Q: The target is the protocatechuate 4,5-dioxygenase beta chain from Burkholderiaceae.

Target sequence: MRPPVELHRLISAAMRSSDLAAQLRSNPDEVYVTWQVPEWQRELLSGDLWSAMEQIGVHPNLRFKFLALRGQLQLKSVSVAPFLDSLKARH

Starting nanobody, numbered sequentially: QVQLVESGGGLVQAGGSLRLSCAASGASSILLAITWFRQAPGKEREFVAAVYTSSGRTTYLPSVKGRFTISRDNAKNTVYLQMSSLKPEDTAVYYCGGLPRSGRTGSLYYLYWGQGTQVTVSS

A model of the two together, with the target as the first chain:
């Protein structure tokens, strides 16, 4: 399986840019097109994000980060704030 | 609804081994992923290892790769972290995390975690 280079590049860039992360959260499909994410991946990403990442072959180390970037990760713990910031790859 | 109970922590000498267990239970018995995180005093919680239940694929924090092995007991939602060649810098509270299957097409995933188990590695 070929690694999803475009999507991996996007996730990495969004971890370094709050503006890009905000765009990815609010207008993900437009961001995917701009970053040249292949159409078959974009179709999967419009559905269930976890299963999309598995089928696309997103590197496991990036999967929780991508959920967080998309605003789709909620932590169930009394001390979540610092942990959530870490998952969002705040620098 | 998901309950996660870590066990197996303790005090061990550097170079030693320890096996952590994570038992998952509750209304949702199907997890998409089971993970280990750790947090040392004064540091942010960091990812250690995960197993993805559909593929069986595992992944590791680079600094523990080759020393730690995550494994899953078949159909029991129980995960183990075998730790060997332990170093003082592995001292932390270890948390088991679980990502349950969403019951609907969801825009939101809940990562549950337990109370943690202390691992202390003495030199």
């Amino acid at each position: 399986m070929r690694p999803p280079v475009e999507l991996h590049r996007l996730i990495s860039a969004a971890m370094r840019s709050s503006d890009l992360a905000a765009q990815l959260r609010s207008n993900p499909d437009e961001v995917y097109v701009t970053w040249q994410v292949p159409e078959w991946q974009r179709e999967l990403l419009s559905g269930d994000l976890w299963s999309a990442m598995e089928q696309i072959g997103v590197h496991p180390n990036l999967r929780f980060k991508f959920l967080a970037l998309r605003g789709q990760l909620q932590l169930k713990s009394v001390s979540v704030a610092p942990f959530l910031d870490s998952l969002k790859a705040r620098h | 609804q998901v309950q996660l109970v870590e066990s197996g922590g303790g005090l061990v000498q550097a170079g030693g081994s320890l096996r952590l267990s994570c038992a998952a239970s509750g209304a949702s018995s199907i997890l998409l992923a089971i993970t280990w995180f750790r947090q040392a005093p004064g540091k942010e919680r960091e990812f250690v290892a995960a197993v993805y239940t559909s593929s069986g694929r595992t992944t590791y924090l680079p600094s523990v790769k080759g020393r730690f092995t995550i494994s899953r007991d078949n159909a029991k939602n129980t995960v183990y972290l075998q730790m060997s060649s332990l170093k003082p810098e592995d001292t932390a509270v270890y948390y088991c995390g679980g990502l349950p299957r969403s019951g609907r097409t969801g825009s939101l995933y809940y990562l549950y975690w337990g109370q943690g188990t202390q691992v202390t590695v003495s030199s």

A: The structures and binding effects discussed here all come from computation, and none is a measurement.

Q: What do the binder mutations Y52->N, T59->K, S107->R and L108->G do together?

A: Predicted affinity is lower. In the parent sequence, CDR2 residues Y52 and T59 rest against target P60 and hydrogen-bond to its backbone and to target N61, respectively. CDR3 residues S107 and L108 meet target Q72. The variant has no reliable pose, but losing a ring and a leucine side chain plausibly removes useful contact surface.

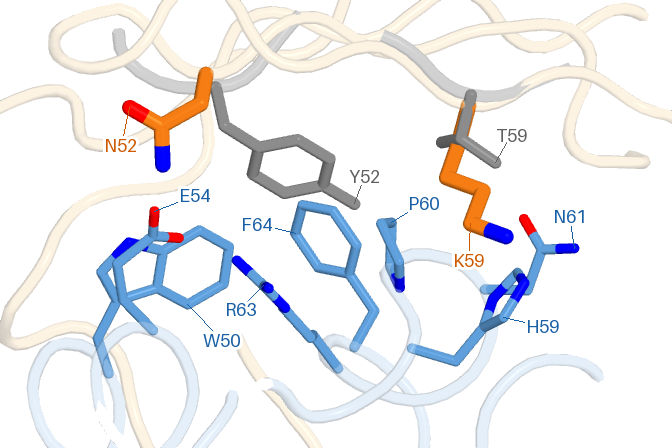
Y52->N and T59->K are overlaid on the earlier pose near target W50, P60 and N61, with old side chains gray, new ones orange and target residues blue. In every panel, a dashed line is a polar contact in that particular model; the text counts only contacts that most of the models share.

Q: What about S54->K, S107->R, L108->I and Y110->E?

A: Predicted affinity is about the same, and the parent sequence stays. Binder S54 has no consistent contact to lose, while the other three lie along target Q72, Q74 and K76. Glutamate might complement that lysine, but the variant's placement is too uncertain to tell whether the mutations are harmless or cancel out.

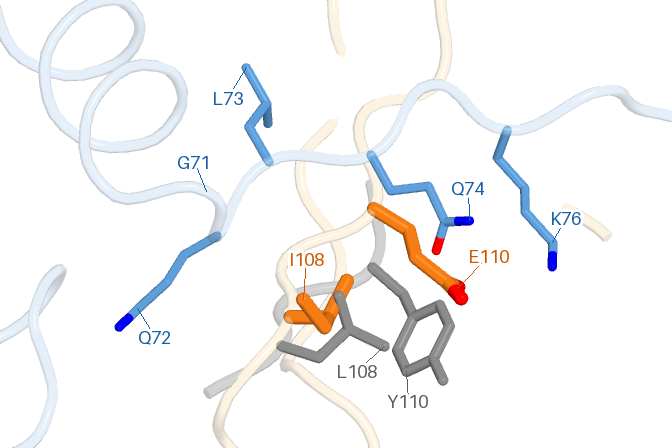
L108->I and Y110->E appear with target Q72, Q74 and K76.

Q: How does a variant with R57->G, T59->V, L99->S and Y109->A fare?

A: The modelled interface deteriorates. Binder R57 and T59 normally touch target P60, and binder L99 sits against target W50 and F64. Binder Y109 contacts target W50 and L67 and hydrogen-bonds to target D48. No dependable pose emerges, though the smaller side chains probably leave this largely hydrophobic patch poorly covered.

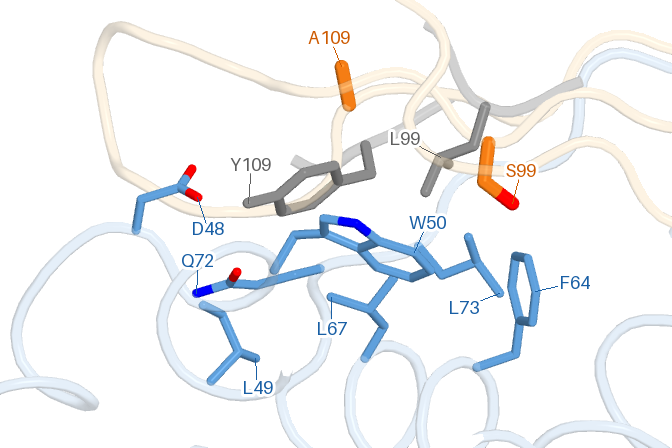
Y109->A and L99->S are superimposed on the earlier pose near target D48, W50, F64 and L67.

Q: And L32->M, S107->F and Y112->H?

A: These lower the predicted affinity. In the parent sequence, L32 in CDR1 touches target W50, binder S107 meets target Q72, and binder Y112 lies against target K76. With three mutations and no settled placement for the variant, the cause remains open.

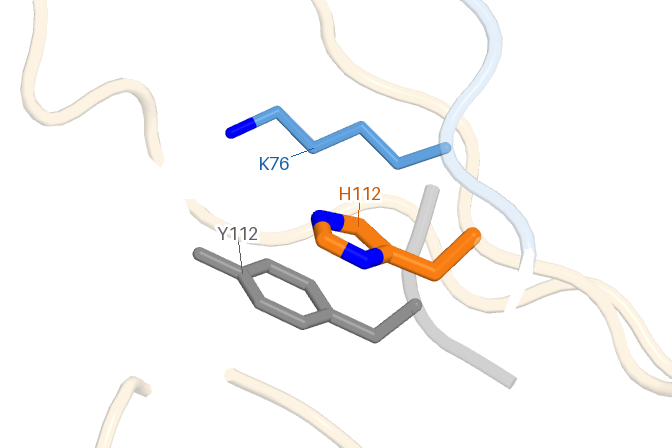
Y112->H is drawn beside target K76.

Q: What happens with L32->W alone?

A: Predicted affinity falls. Tryptophan could in principle stack with target W50, the leucine's partner, but no trustworthy pose shows that. The position may suit leucine's compact, branched shape better than a broad ring.

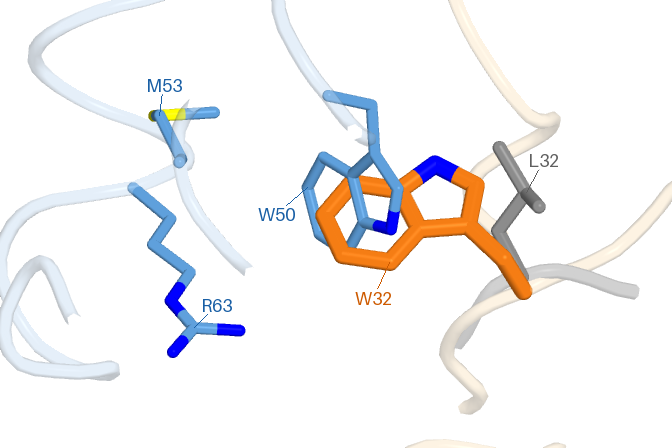
L32->W is laid over the earlier pose with target W50, M53 and R63.

Q: What about L32->K with T35->V?

A: The modelled interface deteriorates. Lysine puts a charge where leucine meets target W50, and valine removes the hydroxyl from a threonine touching target F64. Either could be responsible, and the variant's own contacts cannot be assigned.

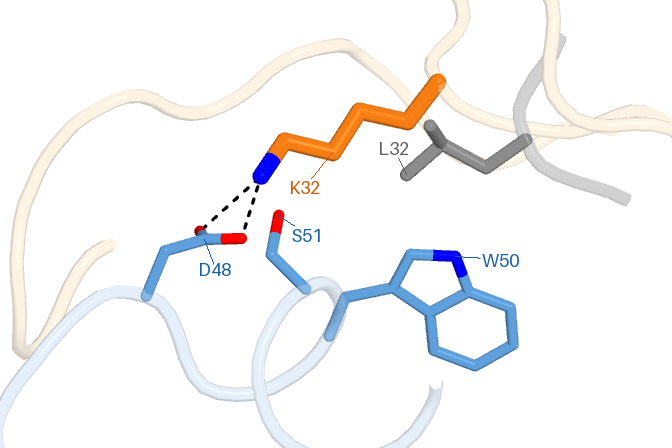
L32->K is shown with target D48, W50 and S51.

Q: How do A33->I and Y109->V compare with the parent sequence?

A: Predicted affinity is lower, and the pose is unresolved. Isoleucine adds bulk where binder A33 meets target W50, which may crowd it. Valine can still make backbone hydrogen bonds, but it lacks both the tyrosine's ring and a hydroxyl to offer target D48.

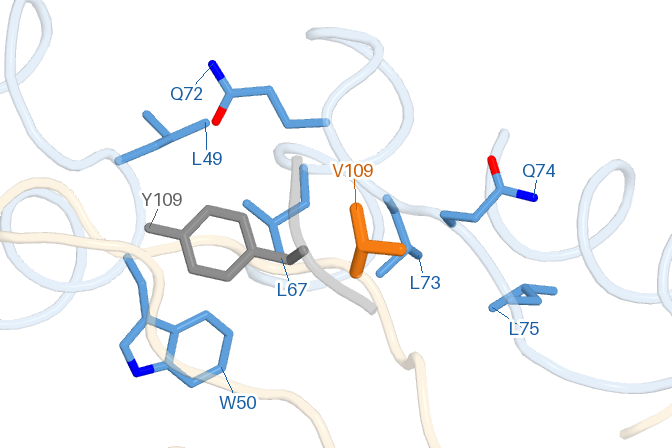
Y109->V is placed on the earlier pose among target W50, L67, Q72 and Q74.

Q: What follows from Y52->F and L111->Q?

A: The modelled interface deteriorates, with no firm placement. Phenylalanine lacks the hydroxyl that presumably bonds to the backbone of target P60. Binder L111 nestles against target F64 and L75 while its backbone pairs with target Q74 and K76, so a polar glutamine may fit that greasy spot badly. The two effects cannot be separated.

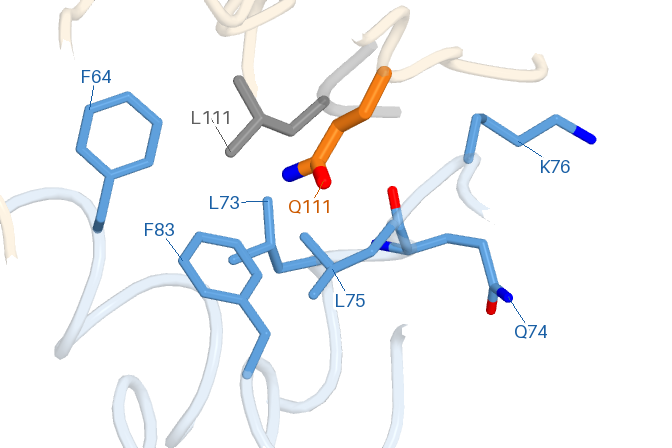
L111->Q is overlaid on the earlier pose beside target F64, Q74, L75 and K76.

Q: What do Y52->E, P100->T and L108->F do?

A: Predicted affinity is higher, and this becomes the parent sequence. The binder shifts position. Its E52 gives up the tyrosine's contacts with target P60 but forms a salt bridge with target R63, despite the nearby negative charge of target E54. Binder F108 reaches target W50 and L67 and pairs its backbone with target Q72 and Q74. Binder A33, F47 and A50 now meet target F64, while position 100 still has no steady contact. The salt bridge is a plausible contributor, but is not isolated.

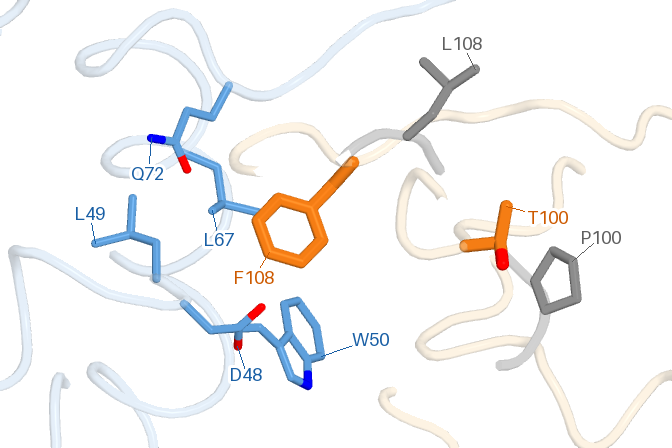
L108->F and P100->T appear near target W50, L67 and Q72, with the old binder laid onto the new pose.

Q: And A33->S by itself?

A: The modelled interface improves, so the serine is carried forward. The pose moves again, and binder position 33 trades target F64 for target W50. Binder T35 and F37 take over contact with target F64, and binder F47 moves to target N61. Serine shows no new hydrogen bond, so the gain may come from this reseating around a side chain that is still small.

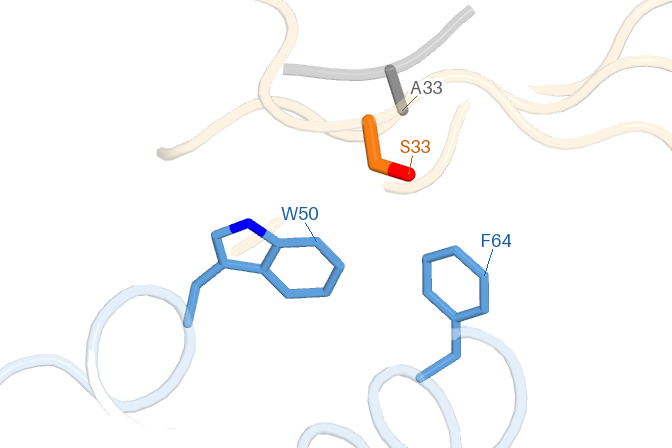
A33->S is shown with target W50 and F64.

Q: What does S107->R do alone?

A: Predicted affinity is much lower. The serine only grazes target Q72, and the arginine variant has no dependable pose, so contacts do not explain the drop. The same mutation belongs to an earlier neutral variant, which suggests its cost depends on the surrounding sequence.

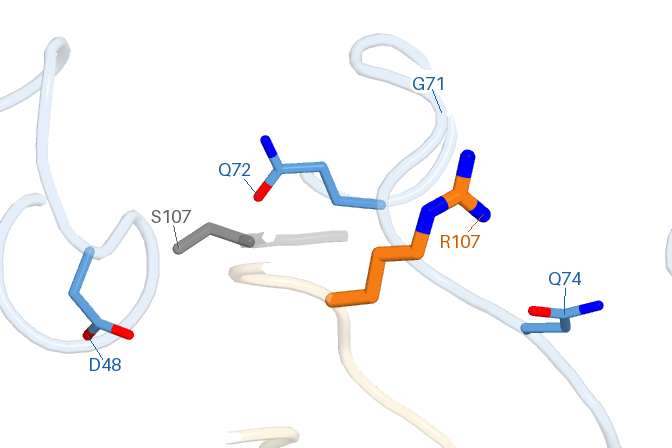
S107->R is drawn near target D48, G71, Q72 and Q74.

Q: How about E52->H, Y109->S and Y110->D?

A: The modelled interface deteriorates sharply. Histidine cannot reproduce the salt bridge to target R63. Serine removes the ring lying against target W50, L67 and Q72, and aspartate replaces the ring along target Q74 and K76. The variant's pose is uncertain, so these losses are inferred, although every replacement of binder Y109 so far accompanies lower predicted affinity.

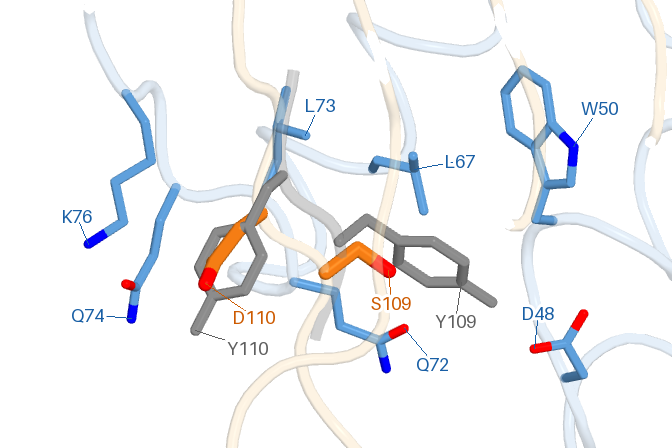
Y109->S and Y110->D appear with target D48, W50, L67, Q74 and K76.

Q: What is the effect of T59->Y with F108->I?

A: Predicted affinity rises, and both enter the parent sequence. Binder T59 touches target H59 and P60; the longer tyrosine keeps the proline contact and adds a hydrogen bond to target R63. In the current pose, binder F108 meets only target Q74, whereas isoleucine also meets target Q72. Either gain might offset the backbone hydrogen bond lost between binder W113 and target V78.

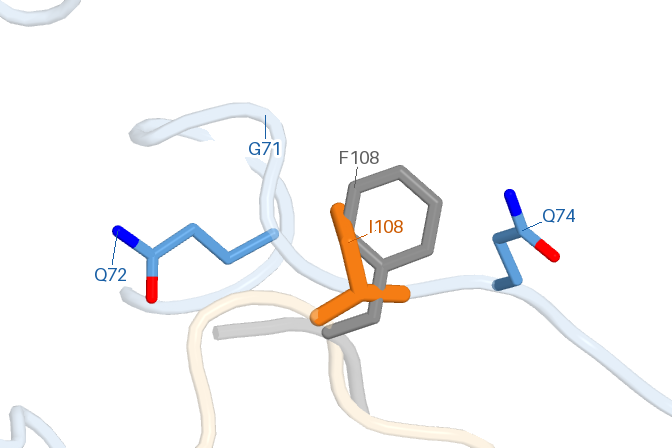
F108->I is shown beside target G71, Q72 and Q74.

Q: And L32->F with R101->Y?

A: The modelled interface deteriorates greatly. Phenylalanine still touches target W50, and binder W113 gains contact with target V80. At binder position 101, however, a salt bridge to target D48 becomes simple contact with a ring. Leaving that carboxylate without this polar partner may be costly, as may the extra bulk at position 32, where tryptophan alone lowers predicted affinity.

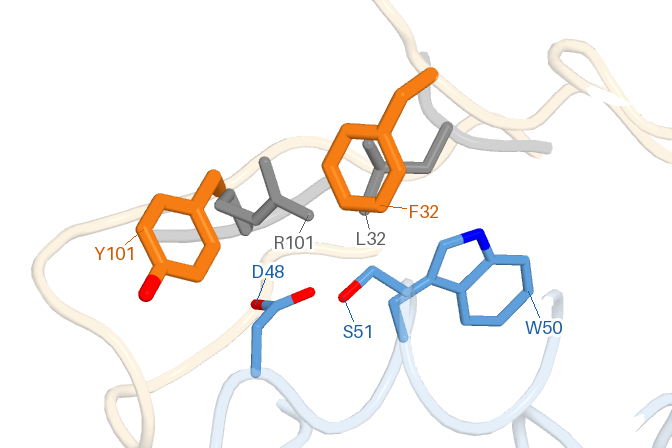
L32->F and R101->Y are drawn with target D48, W50 and S51.

Q: What happens with T53->S, R101->H, S102->D and Y110->H?

A: The modelled interface improves, and all four join the parent sequence. Binder H101 replaces the salt bridge to target D48 with a hydrogen bond, suggesting that a polar partner can suffice there. Binder H110 keeps the tyrosine's contacts with target Q74 and K76. Binder S53 just brushes target E54, binder D102 has no steady contact, and binder S107 gains a backbone hydrogen bond to target Q72. No single mutation can be credited.

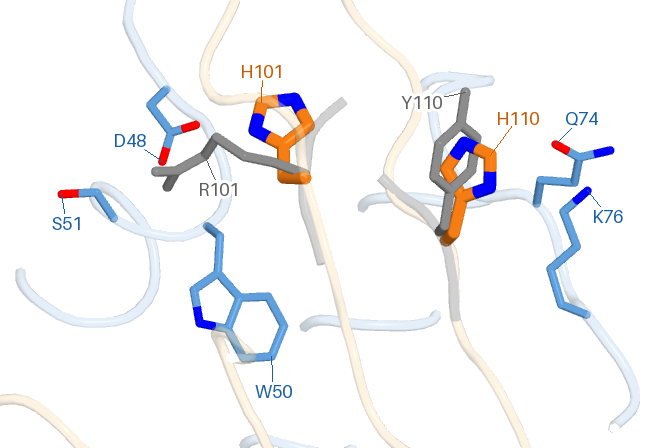
Y110->H and R101->H appear with target D48, W50, Q74 and K76.

Q: What about E52->Y, Y59->T, H101->R and S107->R?

A: Predicted affinity is far lower. Binder Y52 touches target W50 and E54 and hydrogen-bonds to target R63, but the salt bridge is gone, as is the hydrogen bond from binder position 59. Binder R101 regains its salt bridge to target D48, while position 107 loses its bond to target Q72 and only skims the surface. Binder F47 and A50 also lose target H59 and P60, respectively. A looser hold around target P60 and R63 probably contributes.

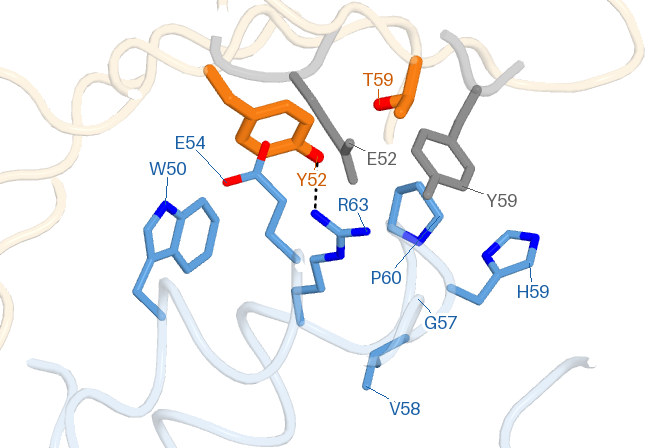
E52->Y and Y59->T are shown with target W50, E54, P60 and R63.

Q: How do E52->Y and Y59->T fare alongside G106->P and H110->Y?

A: The modelled interface deteriorates. Neither binder position 52 nor 59 now bonds to target R63, and the contacts of binder F47 with target H59 and binder A50 with target P60 again disappear. Binder positions 106 and 110 keep their contacts, though binder I108 loses target Q72. A new hydrogen bond from binder S55 to target E54 apparently cannot compensate. The milder decline could reflect keeping binder S107 or H101.

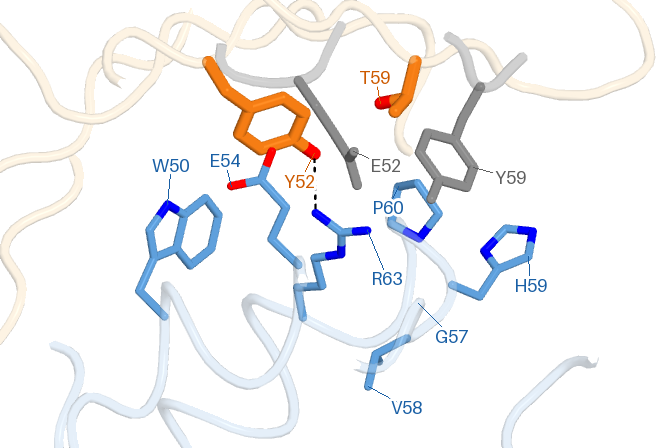
E52->Y and Y59->T are drawn near target E54, H59, P60 and R63.

Q: And S33->G, E52->V, Y59->K and Y112->F?

A: Predicted affinity drops steeply. Glycine loses contact with target W50. Valine removes the salt bridge to target R63, and lysine puts a positive charge beside that arginine, likely turning attraction into repulsion. Binder F112 still lies against target K76. New contacts with target N61, L73 and F83 seem insufficient to make up the difference.

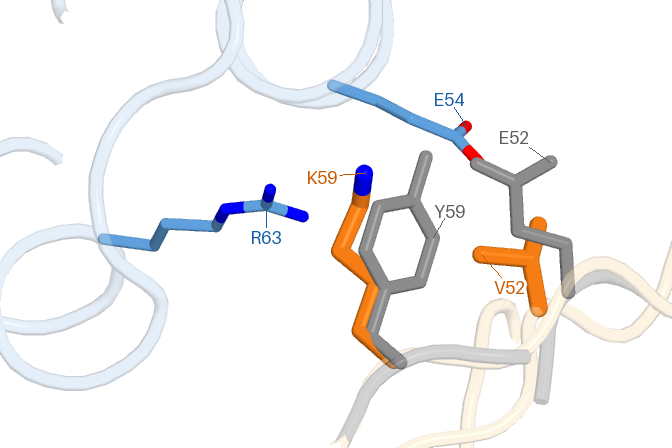
Y59->K and E52->V appear with target E54 and R63, with the old binder laid onto the new pose.

Q: Which design comes out best overall?

A: It carries A33->S, Y52->E, T53->S, T59->Y, P100->T, R101->H, S102->D, L108->I and Y110->H. Its predicted affinity is much higher than the starting nanobody's, although its modelled interface is only moderately certain.

Its sequence is: QVQLVESGGGLVQAGGSLRLSCAASGASSILLSITWFRQAPGKEREFVAAVESSSGRTYYLPSVKGRFTISRDNAKNTVYLQMSSLKPEDTAVYYCGGLTHDGRTGSIYHLYWGQGTQVTVSS

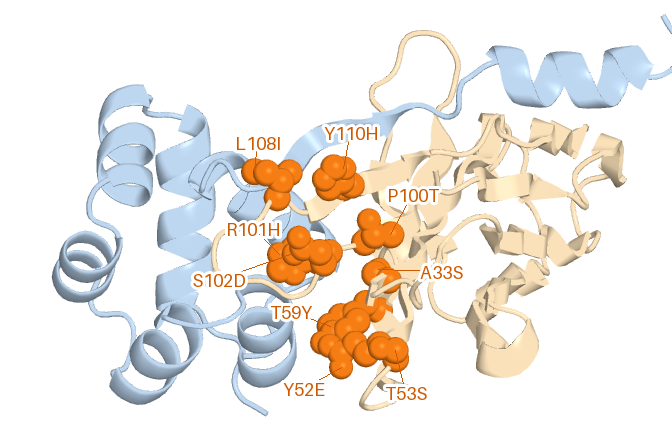
The whole complex shows the target in pale blue and the binder in pale orange, with side chains that differ from the start as orange spheres.

Q: What does this target want from a binder?

A: The predictions favor hydrophobic cover for target W50, F64, L67 and L75, supplied by binder L32, L99, Y109 and L111, with a small serine at position 33. They also favor a CDR3 stretch whose backbone pairs with target Q72, Q74 and K76, with binder I108, H110 and Y112 lying alongside.

Around that core, they favor polar partners for the target's charges: binder E52 and Y59 for target R63, and binder H101 and Y109 for target D48.

They disfavor shrinking binder Y109, making L111 polar, replacing L32, putting lysine near target R63 or, in the later designs, placing arginine at position 107. Only tryptophan at 32, serine at 33 and arginine at 107 appear as single mutations, so the other preferences are inferences from combined changes.